Researcher: The target is an SCP2 domain-containing protein from Nitrospirota: MSDPTVSAWPQLRMALMRAFPQLYELEPGGALAMDLGSDGWLLEVKPEGTVLCQYGIAMDDVMALMSDGTPEDLGTDEVAKQAKYFIQPAVGKYRALLLQSGFAEETEMNEEFVAATFARPVDVTNPSKVQDLMRWCLRQIGGAA

The starting minibinder is: MSSEEEERYYKIALRLLRALEKAIESGSSSSKIDMLEFFLLKYHKKLSEVSDPDSPNLIEMQELIKEFKEKYFN

Predicted structure:
Amino acid sequence: MSDPTVSAWPQLRMALMRAFPQLYELEPGGALAMDLGSDGWLLEVKPEGTVLCQYGIAMDDVMALMSDGTPEDLGTDEVAKQAKYFIQPAVGKYRALLLQSGFAEETEMNEEFVAATFARPVDVTNPSKVQDLMRWCLRQIGGAA
Amino acid sequence: MSSEEEERYYKIALRLLRALEKAIESGSSSSKIDMLEFFLLKYHKKLSEVSDPDSPNLIEMQELIKEFKEKYFN
């Protein structure tokens, strides 16, 4: 067997795309992603051995919600507070579960979006463990009614 | 009616596409690029759901995304 000459990522990609037909490439040969189906959650598997679960909204939606029935002239700090507030119901629903399962949380906000990212390392040389984690994410987040 | 939703989703998707182009050209983190791509796909899907297949907005967005992929991923 000449397994040492084979990169783990191409084998993992092939196994994941077979197991999860809804996966798509973010760029050729790069990370794989899929919609978890729960109101804007994304699952991503990165070549460097990270699984992410992410939730966010576009800033245009935040701005529309703030301007509807709300007086104009909110400062930049207030926009930031409201953006982070708007994602909390969805993020809070799964935060404890994700943290207890080994994910680390980070929040990113910029002109385009606000998002919470939950990231966890995985062993790219063990496809069945990665698949088990992905199925778990689909059950816990993607199965919500 | 649905033309208001269609115009809104088109404008959001277009802004996200332009932000994605700028993020790639400026060498933004892979995390930011991945999130912009995800949001672009999300709002393109929303546009598709409220548009007729013949909608000029939907057709234009499909062409813009095709051109983006050819420029940056092919």

Modeller: All structures and binding effects here are inferred by computation rather than measured.

Researcher: With the starting binder as our template, in which direction does M35E/L36V/E37Y/K45H push binding?

Modeller: Sharply downward, by prediction. In the template, binder Met35 and Leu36 both rest on target Phe113, Glu37 lies against target Leu26, and Lys45 grazes target Asp35. The new design has no reliable placement. A charge beside the target's aromatic ring may be costly, but no mutation is tested alone.

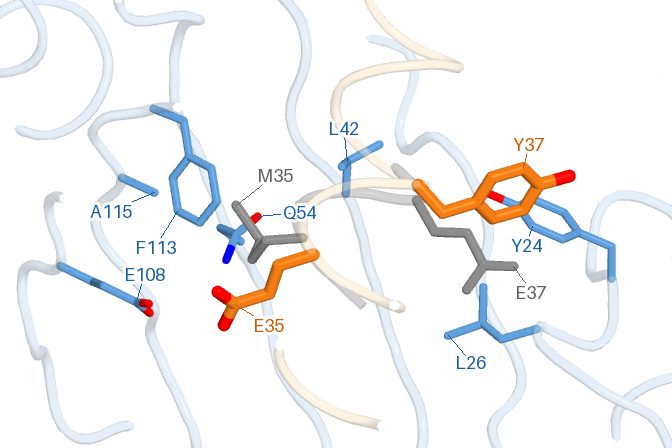
M35E/E37Y near target Leu26, Gln54 and Phe113, with old side chains gray, new ones orange and target residues blue. Here and below, any dashes link polar atoms that lie close in one sampled model; the text goes by what most predictions agree on, which may be fewer bonds.

Researcher: Suppose someone swaps in L16F/A19L/F38V/F39V. Is that an upgrade for binding?

Modeller: No, a large predicted downgrade, with no dependable bound structure. Binder Leu16 and Ala19 start near target Glu112, while Phe38 covers target Leu42 and Phe39 covers target Gly56, Ile57 and Phe113. Valines probably leave that surface underfilled, and they suit a helix less well.

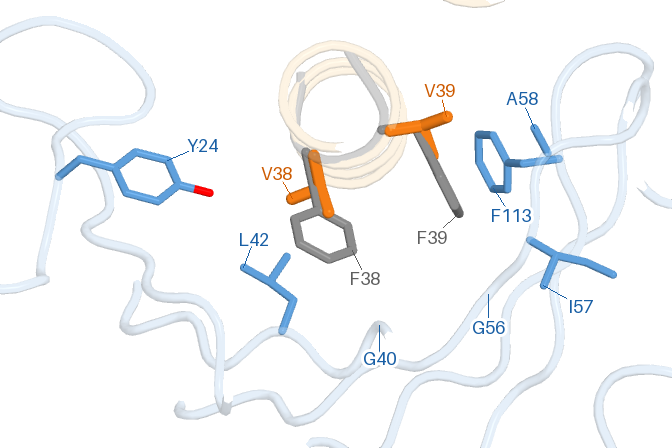
F38V/F39V overlaid on the template's pose, near target Leu42, Ile57 and Phe113.

Researcher: Does R8I/L16P/M35I/F38N reduce the binder's affinity?

Modeller: Yes, predicted affinity falls steeply, and the new contacts are uncertain. Binder Arg8 gives up its salt bridge to target Asp61, and polar asparagine replaces the ring on target Leu42. Proline may also break the binder's first helix.

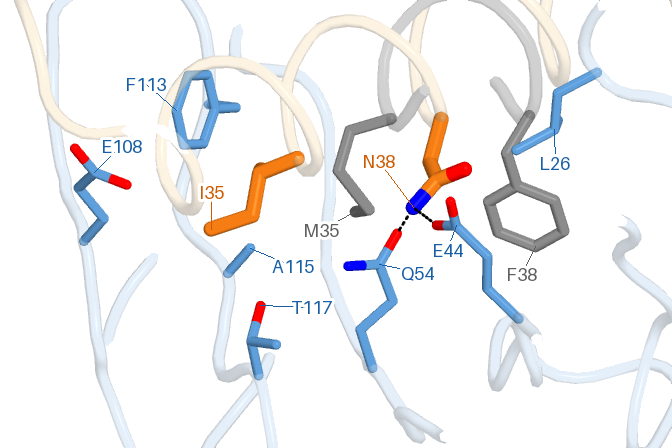
M35I/F38N with target Leu26, Gln54 and Phe113.

Researcher: Weaker or stronger: the binder with R8Y/R15V/D34N/F73R?

Modeller: Weaker, as modelled. The binder's first helix loses its salt bridges to target Asp60 and Asp61, although Tyr8 hydrogen-bonds to the latter. Binder Asn34 keeps only target Leu26, and Arg73 keeps target Glu27 but loses Pro28. A new bridge from binder Lys45 to target Asp35 apparently cannot compensate.

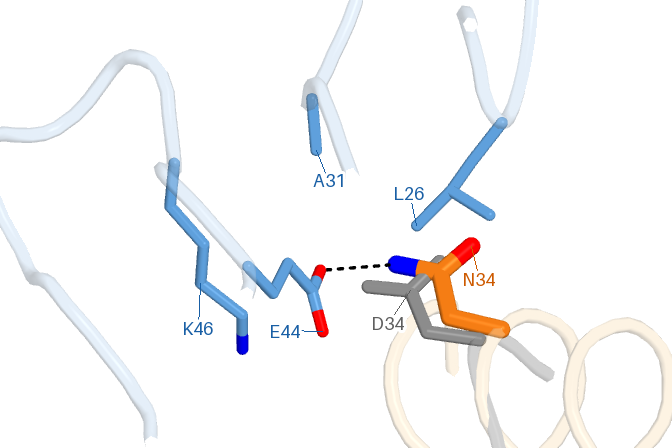
D34N with target Leu26, Glu44 and Lys46.

Researcher: In which direction does R15Y/D34Y/F39W push binding?

Modeller: Far downward in the prediction, which finds no trustworthy arrangement. The tyrosines cannot keep the salt bridges to target Asp60 and Lys46, and tryptophan may be too bulky for the space beside target Gly56.

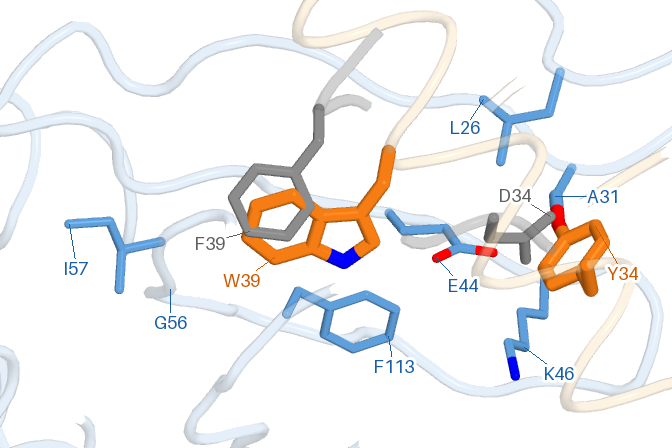
D34Y/F39W with target Lys46, Gly56 and Phe113.

Researcher: Suppose we take I12N/F39Y/Y43S. Is that an upgrade?

Modeller: No, a severe computed downgrade. In the template, binder Ile12 leans on target Asp60, and Tyr43 reaches target Ala58 and Asp61. Serine probably falls short, while the hydroxyl added at binder position 39 may lack a partner. Without a settled pose, these remain guesses.

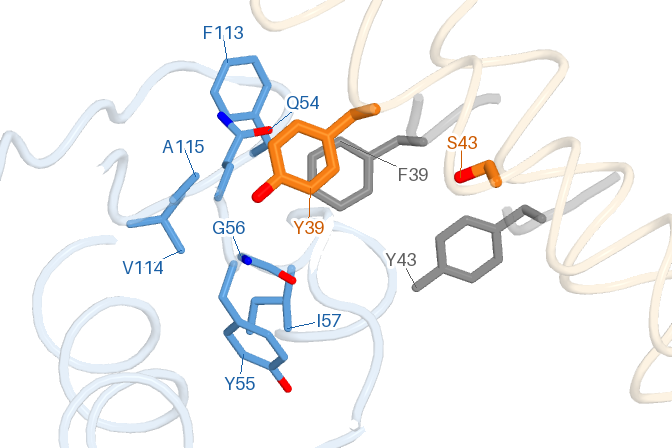
F39Y/Y43S with target Gly56, Ile57 and Phe113.

Researcher: Does D34H/L36N/Y43V reduce affinity?

Modeller: Yes, expected affinity drops greatly, and the binder cannot be placed with confidence. The mutations remove the acid paired with target Lys46, the leucine against target Phe113 and the hydroxyl bonded to target Asp61. Any of these losses could matter.

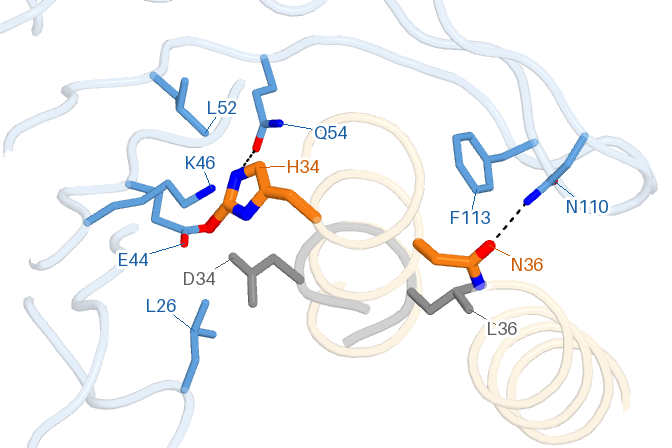
D34H/L36N with target Glu44, Lys46 and Phe113.

Researcher: Weaker or stronger with R15L/F38L/F39I/F73D?

Modeller: Much weaker by prediction, with the geometry unresolved. The charge facing target Asp60 disappears, along with two rings on the binder's second helix. On its third helix, Asp73 might also repel target Glu27, which the phenylalanine touches in the template.

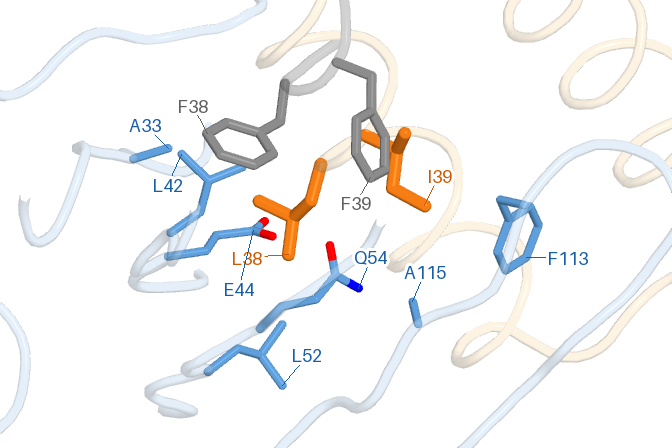
F38L/F39I with target Leu42, Gln54 and Phe113.

Researcher: In which direction does L16F/D34N/H44A/F68V push binding?

Modeller: Strongly upward in the prediction, so this becomes the template. Where binder Leu16 only brushes target Glu112, Phe16 settles against it and Ala58. Binder Asn34 gives up the salt bridge to target Lys46, but escapes the like charge of target Glu44 and hydrogen-bonds to target Tyr24. Binder Ser30 now bonds to that glutamate, and Met35 spreads onto target Leu42 and Gly56.

Binder positions 44 and 68 have no persistent target contact before or after. Better filling and less repulsion plausibly explain the gain, though neither L16F nor D34N is isolated, and each also appears in an earlier, poorer design.

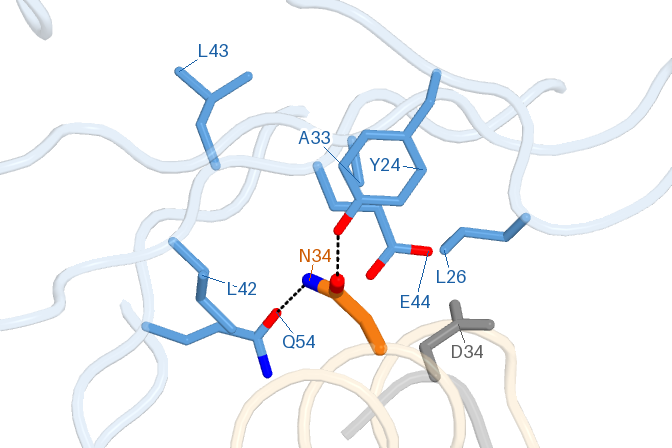
D34N with target Tyr24, Leu26 and Glu44.

Researcher: Suppose someone adds I12W/F16R/K32Y/F39V. Is that an upgrade?

Modeller: No, a major predicted downgrade that leaves the pose in doubt. Binder Phe16 and Phe39 both meet target Ala58 in the template, so arginine and valine probably dismantle a shared hydrophobic patch. The larger side chains facing target Asp60 and Phe113 may contribute too.

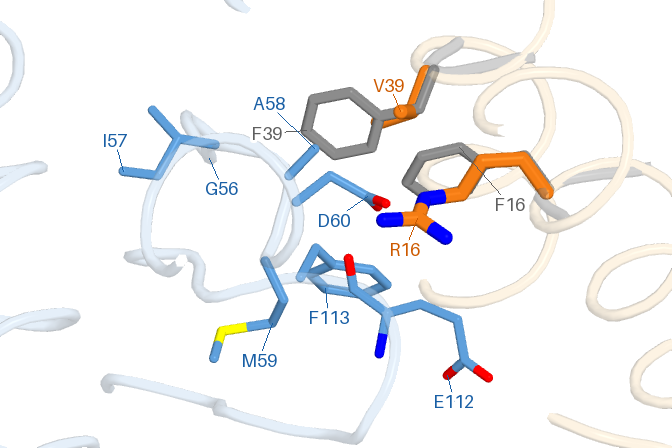
F16R/F39V overlaid on the template's pose, near target Ala58, Glu112 and Phe113.

Researcher: Does M35F/F38M/F39H reduce affinity?

Modeller: Yes, modelled affinity decreases sharply, and no convincing complex emerges. These binder positions ordinarily cover the target's strands at Leu42, Gly56 and Phe113. Reshaping all three together may spoil the fit.

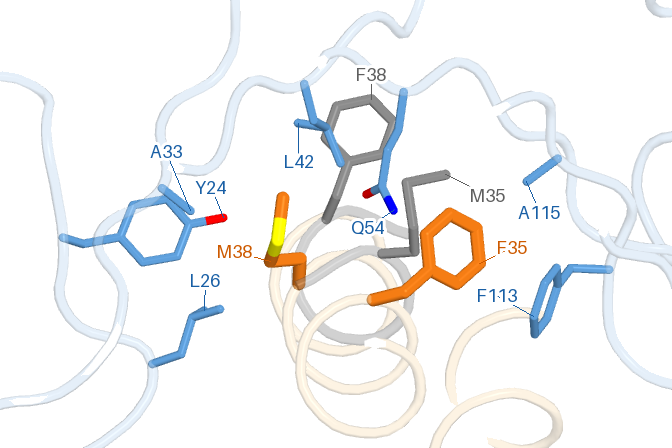
M35F/F38M with target Leu42, Gln54 and Phe113.

Researcher: Weaker or stronger: the binder with S30H/S31N/K32W/Y43W?

Modeller: Far weaker, as computed. The template's serines hydrogen-bond to target Glu44, its Lys32 lies along target Phe113, and its Tyr43 bonds to target Asp61. Every replacement is larger, so crowding and lost hydrogen bonds are plausible, but there is no reliable structure to check.

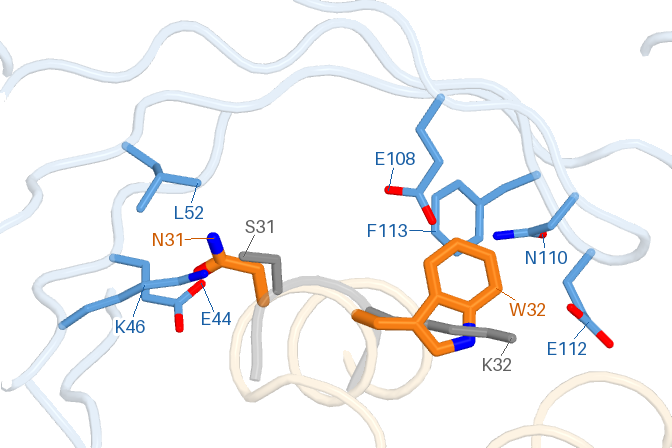
S31N/K32W overlaid on the template's pose, near target Glu44, Lys46 and Phe113.

Researcher: In which direction does S31N/N34L/M35W push binding?

Modeller: Nowhere much; predicted binding stays put, as does the template. Binder Asn31 trades a hydrogen bond with target Glu44 for one with Gln54. Binder Leu34 loses the bond to target Tyr24 but adds packing on Ala33, Leu42 and Glu44. Binder Trp35 keeps methionine's contacts, reaches target Tyr55 and Ala115, and bonds to Gln54. Gains and losses may cancel, so broader contact need not mean a better design.

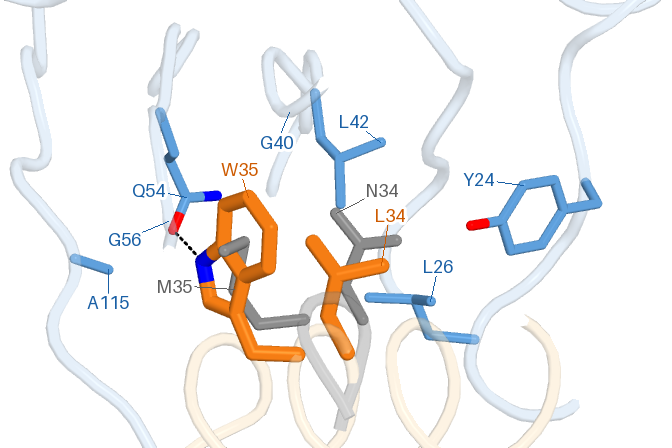
N34L/M35W with target Tyr24, Leu42 and Gln54.

Researcher: Suppose we swap in M1G/S2P/R15K/F39H. Is that an upgrade?

Modeller: No, the prediction is more of a wash, and the template stays. The binder's first two residues make no lasting target contact, and Lys15 preserves the salt bridge to target Asp60. Binder His39 loses target Gly56 and Phe113 but stays on Ile57 and Ala58, hydrogen-bonding to the latter's backbone. That bond may repay the lost packing, and it appears histidine alone does not explain the result for M35F/F38M/F39H.

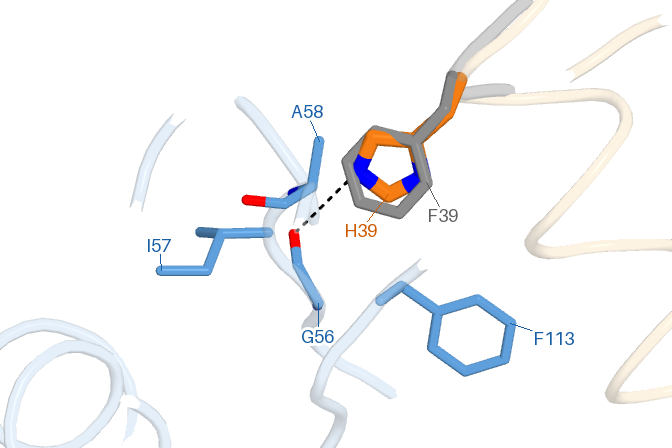
F39H with target Gly56, Ile57, Ala58 and Phe113.

Researcher: Does I33K/E37L/L41E reduce affinity?

Modeller: No, predicted affinity increases, and this becomes the template. Binder Ile33 has no steady partner, whereas Lys33 forms a salt bridge with target Glu27. Binder Leu37 only skims target Tyr24, much as the glutamate does, and position 41 stays out of regular contact. Binder Asn34 also gains packing on that tyrosine. The new charge pair is a likely contributor, though the mutations come together.

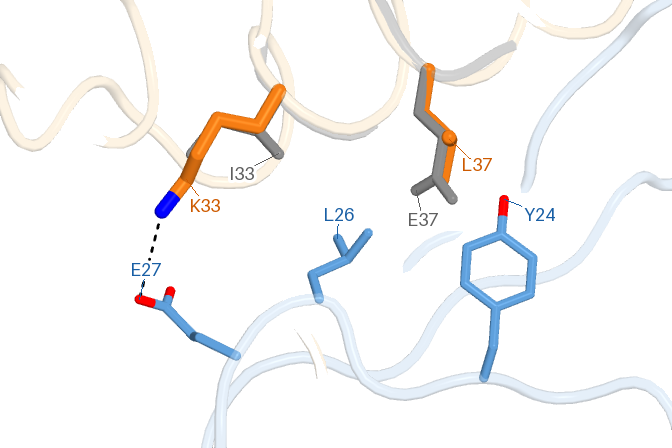
I33K/E37L with target Tyr24, Leu26 and Glu27.

Researcher: Weaker or stronger with K32I/M35L/Y43H/Y72T?

Modeller: Much weaker in the model. Binder Ile32 shifts from target Phe113 to Glu108, Leu35 lacks methionine's reach to target Leu42 and Gly56, and His43 loses the hydrogen bond to target Asp61. Binder position 72 stays marginal, while Ser31 loses a backbone hydrogen bond with target Gln54. The second helix seems to loosen along its length.

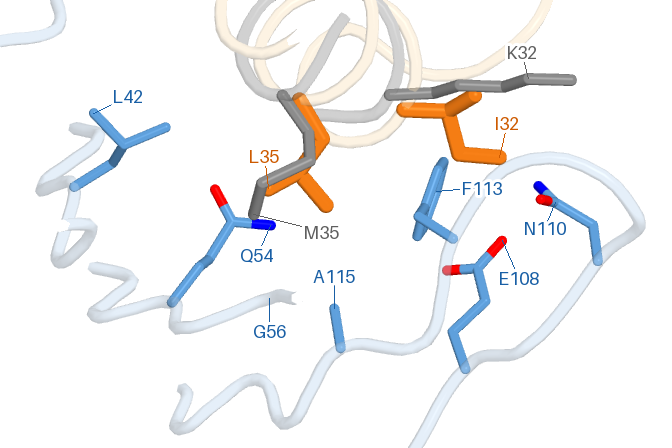
K32I/M35L with target Leu42, Glu108 and Phe113.

Researcher: In which direction does K32Y/F38V/Y72Q push binding?

Modeller: Downward, by prediction. Binder Tyr32 hardly reaches target Phe113, Val38 keeps target Leu42 but exchanges Gly40 for Leu26, and Gln72 remains peripheral. Although unchanged, binder Met35 loses target Leu42 and Gly56, and Ser31 loses its bond with target Gln54, suggesting that the helix sits differently.

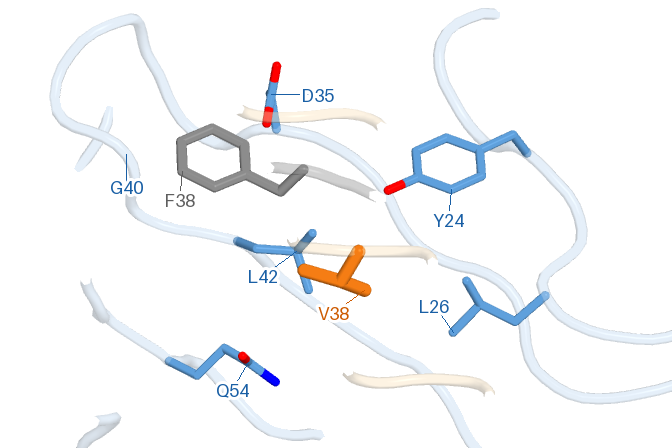
F38V with target Leu26, Gly40 and Leu42.

Researcher: Suppose someone introduces I12Y/A19N/L36E/F73K. Is that an upgrade?

Modeller: No, a predicted downgrade. Binder positions 12 and 19 keep their partners, and 73 stays at the fringe. Binder Glu36 still touches target Phe113 but brings negative charge close to target Glu112. That repulsion, with lost hydrogen bonds to target Tyr24 and Gln54, may outweigh a new salt bridge from binder Lys32 to target Glu112.

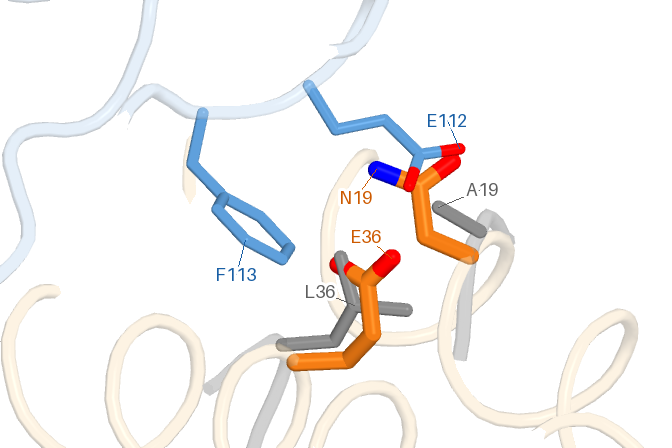
A19N/L36E with target Glu112 and Phe113.

Researcher: Which design is best overall?

Modeller: The one combining L16F/D34N/H44A/F68V with I33K/E37L/L41E. It has a confidently modelled interface and is predicted to bind far better than the start: MSSEEEERYYKIALRFLRALEKAIESGSSSSKKNMLLFFLEKYAKKLSEVSDPDSPNLIEMQELIKEVKEKYFN

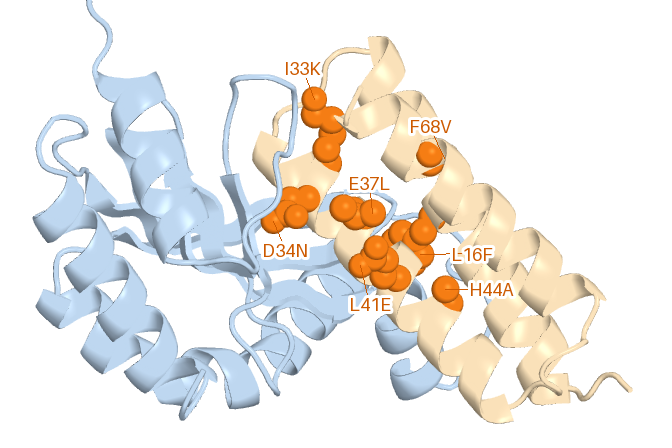
The final complex, with the target pale blue, the binder pale orange and side chains that differ from the start as orange spheres.

Researcher: What does this target want from a binder?

Modeller: The predictions favor a hydrophobic helix face across the target's strands, with binder Met35, Leu36, Phe38 and Phe39 covering target Leu42, Gly56, Ile57 and Phe113. Binder Phe16 extends that patch at target Ala58, and Lys32 lays its long side chain on target Phe113. Tryptophan at binder position 35 and histidine at 39 are each tolerated in one combination.

Around this center, they favor positive charges at binder positions 15 and 33, facing target Asp60 and Glu27, and a neutral residue at 34, near target Tyr24 and Glu44. Binder Ser30, Ser31 and Tyr43 supply hydrogen bonds to target Glu44, Gln54 and Asp61, respectively.

They disfavor designs that replace the binder's central rings with small side chains, put acids at its positions 35 or 36, drop its charge at 15 or replace its Tyr43. Because every design changes several residues, each of these preferences is an inference from combinations.